# Case Study: Minibinder Mutants Against a Bacterial ATP-Binding Protein

The target is an ATP-binding protein from Paenibacillaceae, and the binder is a 72-residue minibinder.

Target sequence: MRQVSVRLTPSMNEWAKLNGLVASFCKAQSLTNELRLDLQLVCEEWFTNIVVHGYEEGGIHPSGAAPIDAELRLEESDEIVLTFRDGAGFFNPLEREKPDLGLEAEERPIGGLGIHLIRAKMDNCSYARTNDRNVFAMRVTARRMKQ

Starting binder sequence: MKEKAEKKIRKIAEYFIERIERRAKEFREEYNSPGLSDEEKKELEEDFFRYVGTLLKEFFKLMEKLLKEEKK

Folding the sequences together gives this model.
Amino acid sequence: MRQVSVRLTPSMNEWAKLNGLVASFCKAQSLTNELRLDLQLVCEEWFTNIVVHGYEEGGIHPSGAAPIDAELRLEESDEIVLTFRDGAGFFNPLEREKPDLGLEAEERPIGGLGIHLIRAKMDNCSYARTNDRNVFAMRVTARRMKQ
Amino acid sequence: MKEKAEKKIRKIAEYFIERIERRAKEFREEYNSPGLSDEEKKELEEDFFRYVGTLLKEFFKLMEKLLKEEKK
Repeated sequence: MRQVSVRLTPSMNEWAKLNGLVASFCKAQSLTNELRLDLQLVCEEWFTNIVVHGYEEGGIHPSGAAPIDAELRLEESDEIVLTFRDGAGFFNPLEREKPDLGLEAEERPIGGLGIHLIRAKMDNCSYARTNDRNVFAMRVTARRMKQ
Repeated sequence: MKEKAEKKIRKIAEYFIERIERRAKEFREEYNSPGLSDEEKKELEEDFFRYVGTLLKEFFKLMEKLLKEEKK
């Protein structure tokens, strides 16, 4: 299974569903436990950021909100691409990088620290805004268990 | 300047503590699920300790960056 996707309501109740999808994808691709945990970690960080900071803090109620789409894909290059699409307001996490780790706004939520974890675990990240949705993609080379 | 650094350290620590506490609650619930084999319990423990170890490494990396930023 080289590609899996799920459509999620923007609520933390949906985290278990996303987490399970990631685990199943990793098992199907025989990825190392270390990489599986890294993928689960970055998914948790980014999904939480979308739900809490994109929707809840943006005043968007989950029952009427555009869904969050998450996808994992294994490309021919042996890269795993993790892509999130959400309908929250414009938010490019890659523009927030500062030498002081984005901590100058002491009164803001801690969610900004998540990008540091994502960058520590992923080889590359990219952002685009299309069709009134944020599209955030994270890439990492597949690491597989030896047979 | 020290007051700002102390606030940054506290916010970083609160972030990592919250993450560890949330994961520990999930671990405890999963570990105590009926029907788990000894091997499944061991896997849950290894995942939890790896998660905590990962967060500690990232915490220290952020602390090192803060120390560099406090230099003239």

All structures and effects described here are computed, not measured; the effects are likely, but no experiment has verified them.

## 1. E to K at position 58

The first mutant carries a swap of E to K at position 58, in the binder's second helix. In the starting design, which serves as the baseline, E58 rests against the target's L117.

Affinity annotation (E to K at position 58): a large predicted decline from the baseline. The model cannot settle on a dependable placement for this mutant, so K58 has no contacts worth reading. The swap turns a negative side chain into a positive one, and the target has H116 and K121 in this region; an unfavorable charge there is a plausible cause. The baseline stays as it was.

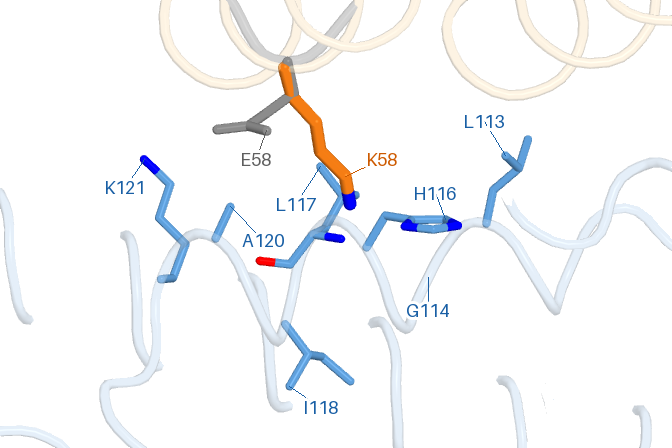
Close-up of E to K at position 58, with the mutant laid onto the earlier design's pose (old side chain gray, new one orange, target residues blue), showing the target's L113, G114, H116, L117, I118, A120 and K121. Only one of the repeated predictions is pictured each time, with dashes for its possible hydrogen bonds; some don't hold up in repeat predictions, and the text doesn't count them.

## 2. E to S at position 69

This mutant swaps E to S at position 69, near the end of the binder's second helix. In the baseline, E69 lies against the target's D100, two acidic residues side by side.

According to the prediction, E to S at position 69 makes the binder no better or worse at holding the target. The short S69 keeps no steady contact with the target. Since losing the contact costs nothing noticeable, E69 was probably contributing little. The baseline is kept.

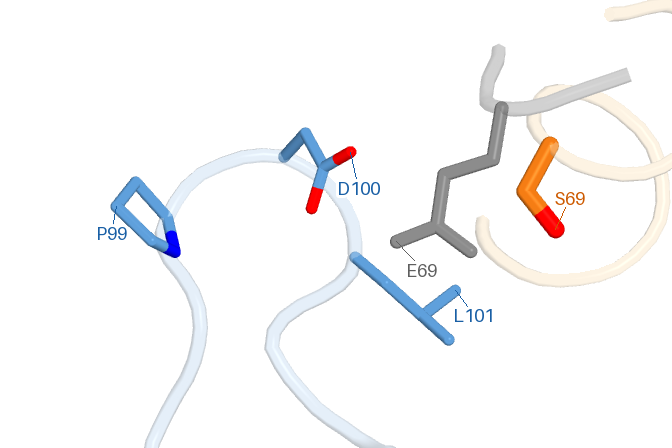
Close-up of E to S at position 69, with the target's P99, D100 and L101.

## 3. D to G at position 47

Here the swap is D to G at position 47, early in the binder's second helix. In the baseline, D47 forms a salt bridge with the target's R36.

Variant D to G at position 47, scored against the target: a plain loss in predicted affinity. No reliable pose emerges for the mutant, so its contacts cannot be read in detail. Glycine has no side chain with which to answer the positive charge of the target's R36, and the lost salt bridge is the likeliest reason for the decline. D47 remains in the baseline.

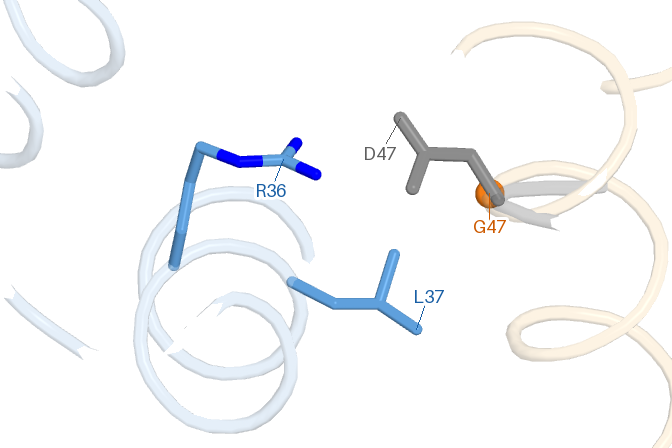
Close-up of D to G at position 47, with the target's R36 and L37.

## 4. E to R at position 69

Position 69 of the binder's second helix is changed again, this time from E to R. The baseline still has E69 against the target's D100.

Owing to E to R at position 69, the complex stays about as strong as before, by prediction. R69 also lies against the target's D100, now with opposite charges facing each other. Elsewhere, the binder's L55 gains a contact with the target's L117, while the binder's I12 loses one with the target's L103. The better charge match brings no visible benefit, perhaps because this edge of the interface matters little. The baseline does not change.

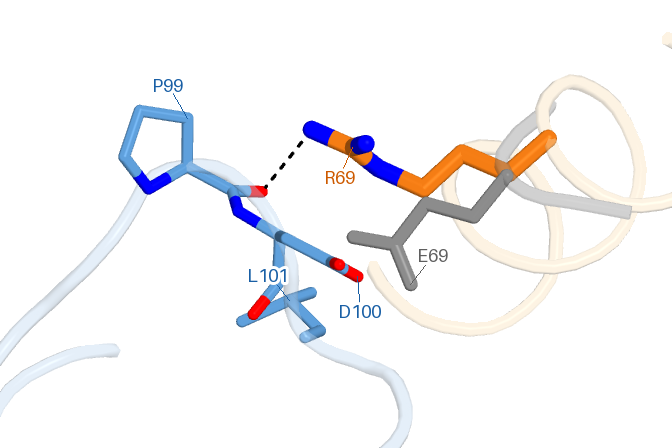
Close-up of E to R at position 69, with the target's P99, D100 and L101.

## 5. K to H at position 7

This mutant swaps K to H at position 7, in the binder's first helix. In the baseline, K7 makes only a marginal contact with the target's E106.

Consider K to H at position 7, which is predicted to leave binding alone. H7 grazes the target's A105 and E106, a touch as light as the one it replaces. The binder's R19 also gains contact with the target's E44, though without a visible effect on the outcome. A side chain that makes so little contact probably has little influence. K7 stays in the baseline.

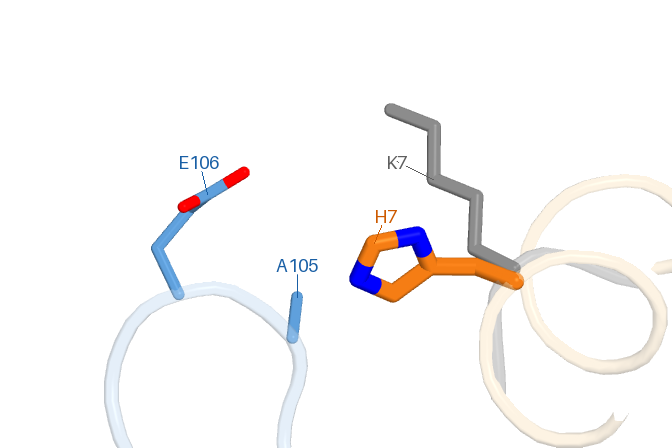
Close-up of K to H at position 7, with the target's A105 and E106.

## 6. E to I at position 14

The swap is E to I at position 14 of the binder's first helix. E14 has no steady contact with the target in the baseline.

Affinity annotation (E to I at position 14): no predicted departure from the baseline. I14 finds no steady contact either. Exchanging a charged side chain for a greasy one changes the chemistry completely, yet with no partner on the target, that change has little to act on. The baseline is retained.

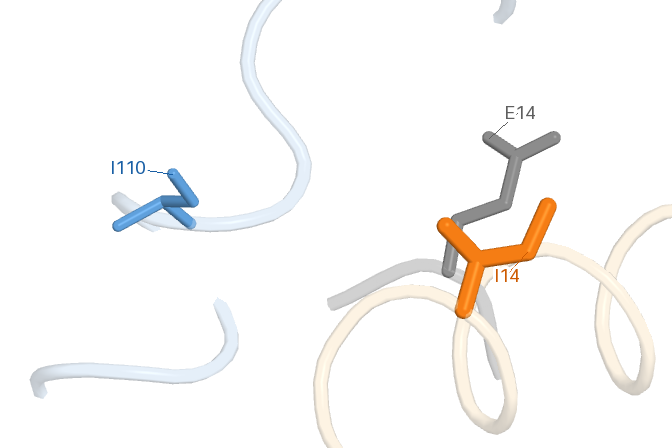
Close-up of E to I at position 14, with the target's I110.

## 7. K to E at position 4

In this mutant, K becomes E at position 4, close to the start of the binder's first helix. The baseline's K4 only just reaches the target's E106.

According to the prediction, K to E at position 4 makes the binder no better or worse at holding the target. E4 has no steady contact with the target. The original pairing of opposite charges was slight, so giving it up probably costs little. K4 remains in the baseline.

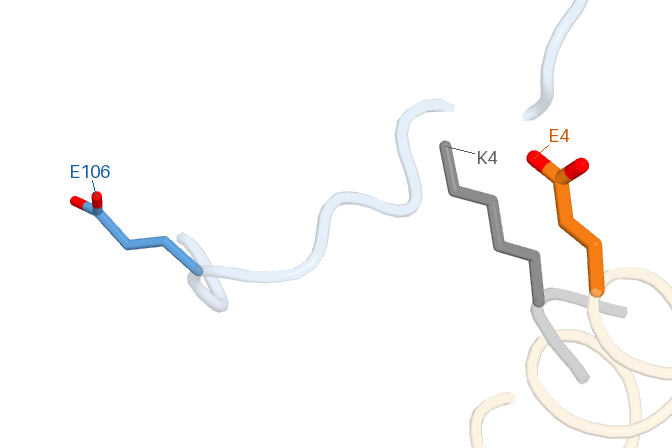
Close-up of K to E at position 4, with the target's E106.

## 8. K to N at position 4

The same position in the binder's first helix now takes a swap from K to N. As before, the baseline's K4 has only a fleeting contact with the target's E106.

Variant K to N at position 4, scored against the target: no change in predicted affinity. The neutral, polar N4 lightly meets the target's E104 instead of E106. Positive, negative and neutral side chains are all tolerated here, which suggests that position 4 lies at the margin of the interface. The baseline carries on unchanged.

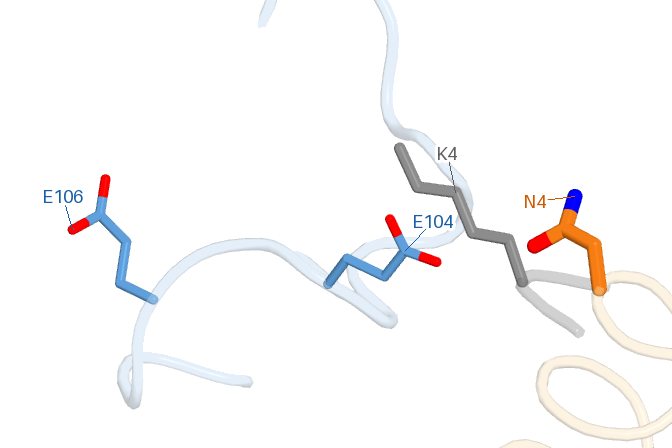
Close-up of K to N at position 4, with the target's E104 and E106.

## 9. E to K at position 69

Position 69 in the binder's second helix now changes from E to K. In the baseline, E69 touches the target's D100.

Owing to E to K at position 69, the complex holds about as well as before, by prediction. K69 forms a salt bridge with the target's E104, and the binder's L66 gains contact with the target's L103. These additions look favorable on paper, but the contacts do not explain why they bring no gain. E69 is kept in the baseline.

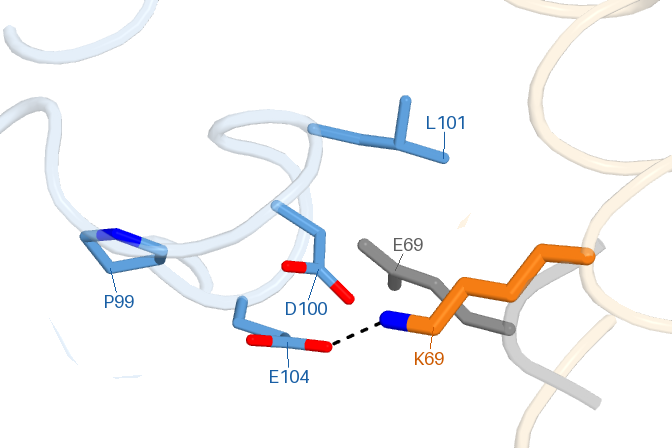
Close-up of E to K at position 69, with the target's P99, D100, L101 and E104.

## 10. R to Y at position 50

The swap is R to Y at position 50, in the binder's second helix. In the baseline, R50 lies along the target's L37.

Consider R to Y at position 50, which is predicted to improve binding, by a plain margin. Y50 touches the target's E34, L37 and D38 and adds a hydrogen bond to D38. Two further contacts appear: a salt bridge from the binder's E43 to the target's R36, and the binder's L55 against the target's L117. A likely reason is that tyrosine suits a mixed surface, its aromatic ring meeting L37 while its hydroxyl provides polarity. This mutant becomes the new baseline.

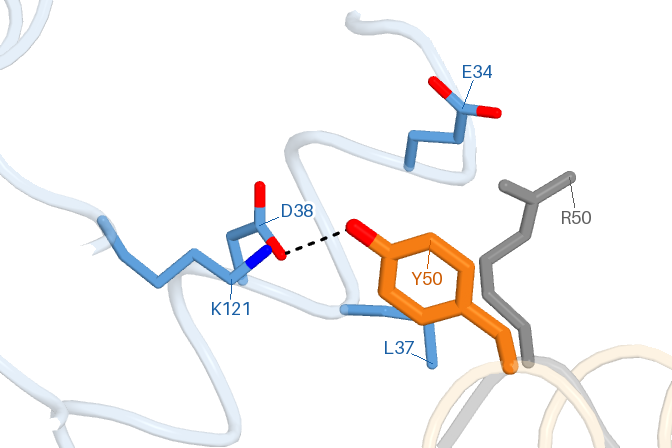
Close-up of R to Y at position 50, with the target's E34, L37, D38 and K121.

## 11. E to I at position 69

With Y50 now in the baseline, position 69 of the binder's second helix is swapped from E to I. In this background, E69 has only a glancing contact with the target's P99.

Affinity annotation (E to I at position 69): no predicted departure from the baseline. I69 has no steady contact with the target. Small, positive and greasy replacements have now all left the prediction much as it was, so side-chain chemistry appears to matter little at this position. The Y50 baseline stands.

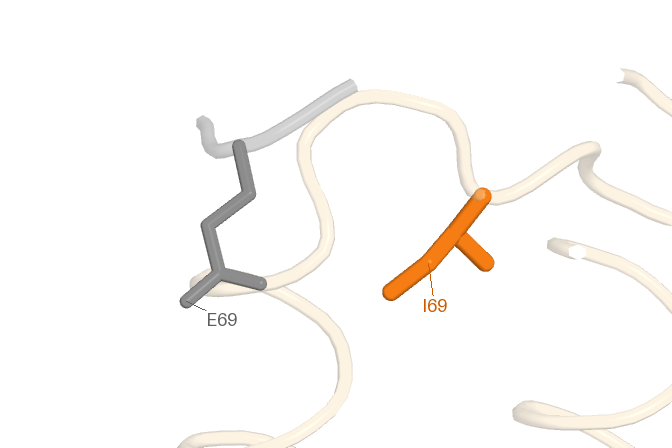
Close-up of E to I at position 69, with the old binder laid onto the new pose; no target residue is close enough to be drawn.

## 12. E to D at position 58

This mutant swaps E to D at position 58 of the binder's second helix, which keeps the negative charge but shortens the side chain. In the current baseline, E58 hydrogen-bonds to the target's H116 and rests against L117.

According to the prediction, E to D at position 58 makes the binder plainly worse at holding the target. D58 keeps its contact with L117 but loses the hydrogen bond to H116. The binder's Y50 also loses contact with the target's D38, and its L55 with the target's L117. The shorter side chain probably lacks the reach this position needs. E58 stays in the baseline.

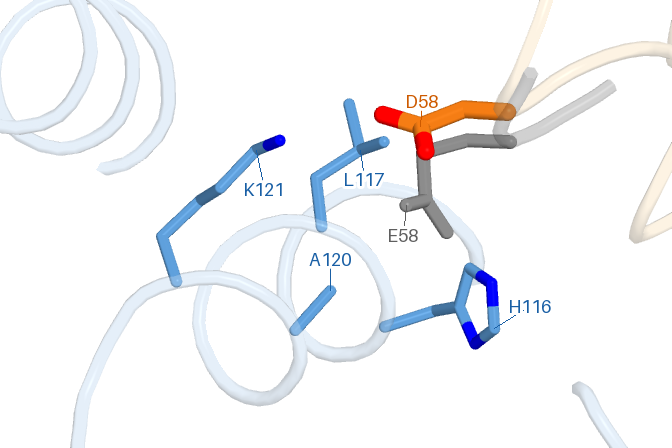
Close-up of E to D at position 58, with the target's H116, L117, A120 and K121.

## 13. E to Q at position 58

Position 58 of the binder now changes from E to Q, which keeps the length and removes the charge. The baseline's E58 has its hydrogen bond to the target's H116 and its contact with L117.

Variant E to Q at position 58, scored against the target: no change in predicted affinity. Q58 touches both H116 and L117, though the hydrogen bond is no longer seen. The binder's I12 also loses contact with the target's L113. Length and polarity seem to suffice here, without a negative charge. The baseline is unchanged.

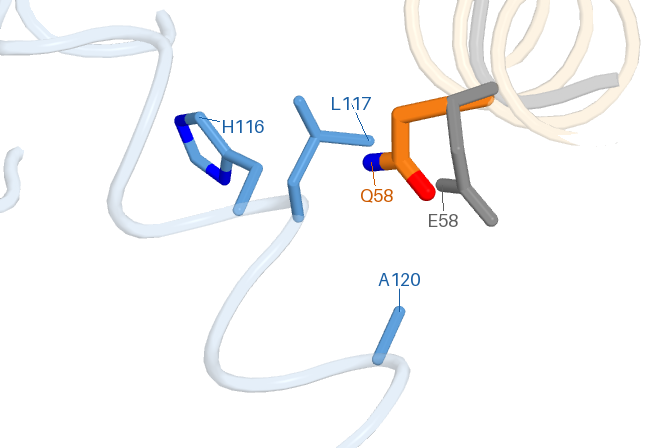
Close-up of E to Q at position 58, with the target's H116, L117 and A120.

## 14. E to K at position 58

The swap of E to K at position 58 returns, now in the Y50 background. The residue replaced, E58, again bonds to the target's H116 and touches L117.

Owing to E to K at position 58, the complex weakens greatly, by prediction. As in the original background, the model finds no trustworthy placement for the mutant. Since neutral Q58 is tolerated, the trouble probably lies in the added positive charge more than in the missing negative one. E58 remains in the baseline.

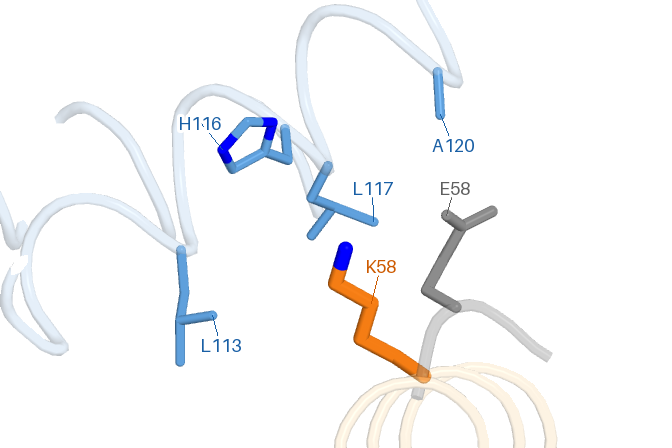
Close-up of E to K at position 58 in the Y50 background, with the target's L113, H116, L117 and A120.

## 15. K to V at position 65

This mutant swaps K to V at position 65, in the binder's second helix. The baseline's K65 makes only slight contact with the target's P99.

Consider K to V at position 65, which is predicted to leave binding alone. V65 lightly touches the target's L101 instead. One weak contact replaces another, which probably explains why neither the lost charge nor the smaller side chain shows an effect. The baseline keeps K65.

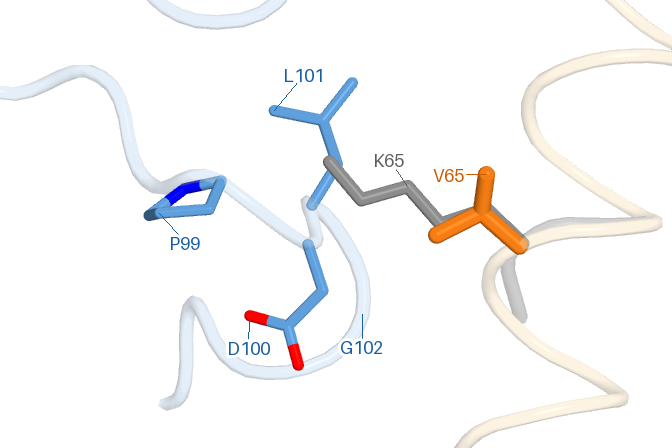
Close-up of K to V at position 65, with the target's P99, D100, L101 and G102.

## 16. Y to Q at position 15

The swap is Y to Q at position 15, in the binder's first helix. In the baseline, Y15 hydrogen-bonds to the target's E45 and lies against I110, L113 and L117.

Affinity annotation (Y to Q at position 15): a large predicted improvement over the baseline. Q15 touches fewer residues, meeting L113 and hydrogen-bonding to its backbone. The whole pose shifts as well. The binder's R23 gains a salt bridge with the target's E44, while E58 gains a backbone hydrogen bond to H116 and contact with A120. In exchange, the binder's I12 loses L113, R19 loses its salt bridge with E44, and E43 loses its own with R36. The smaller, non-aromatic side chain may allow the helices to settle differently, but the contacts do not show how much each change contributes. This mutant becomes the baseline.

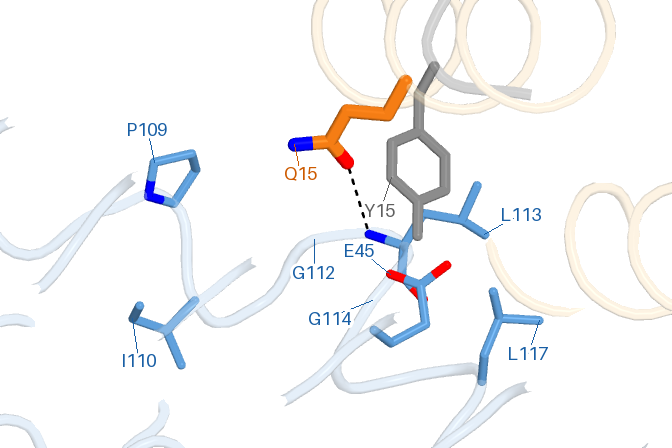
Close-up of Y to Q at position 15, with the target's E45, P109, I110, G112, L113, G114 and L117.

## The best design

The best design is the mutant with Q15 and Y50, predicted to bind far better than the starting binder. The model places its interface with confidence.

Final binder sequence: MKEKAEKKIRKIAEQFIERIERRAKEFREEYNSPGLSDEEKKELEEDFFYYVGTLLKEFFKLMEKLLKEEKK

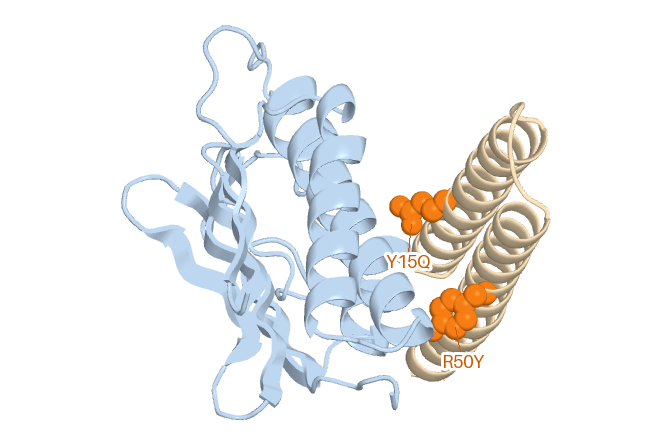
The whole final complex, with the target in pale blue, the binder in pale orange, and the side chains that differ from the start as orange spheres.

## What this target wants from a binder

The predictions favor a two-helix binder that matches both the charges and the greasy patches of this surface. In the binder's second helix, position 58 needs a side chain with the length and polarity of E or Q, to meet the target's H116 and L117. D appears too short, and K is strongly disfavored in both backgrounds tried.

Position 47 favors an acid facing the target's R36. Only glycine was tried there, so the loss shows that D47 matters without proving that its charge is the whole reason. Position 50 favors tyrosine over arginine, beside the target's E34, L37 and D38.

In the first helix, position 15 favors glutamine over tyrosine, although the pose shift leaves the exact cause open. The final model also has the binder's R19, R22 and R23 paired with the target's acidic E44 and E45, and its L55 and L62 against L113, H116 and L117. These residues were never swapped, so their importance is inferred from contacts alone. The binder's E26 sits near E44 with the same charge, a possible weakness that remains untested.

Positions 4, 7, 14, 65 and 69 tolerate the swaps tried, so they offer little leverage on binding. What the predictions advise against is a positive charge at position 58, a shortened side chain there, or the loss of the acid at position 47. They also caution against judging a swap by its contact tally: K69 gains a salt bridge without a predicted benefit, while Q15 touches fewer residues than Y15 and is still strongly favored.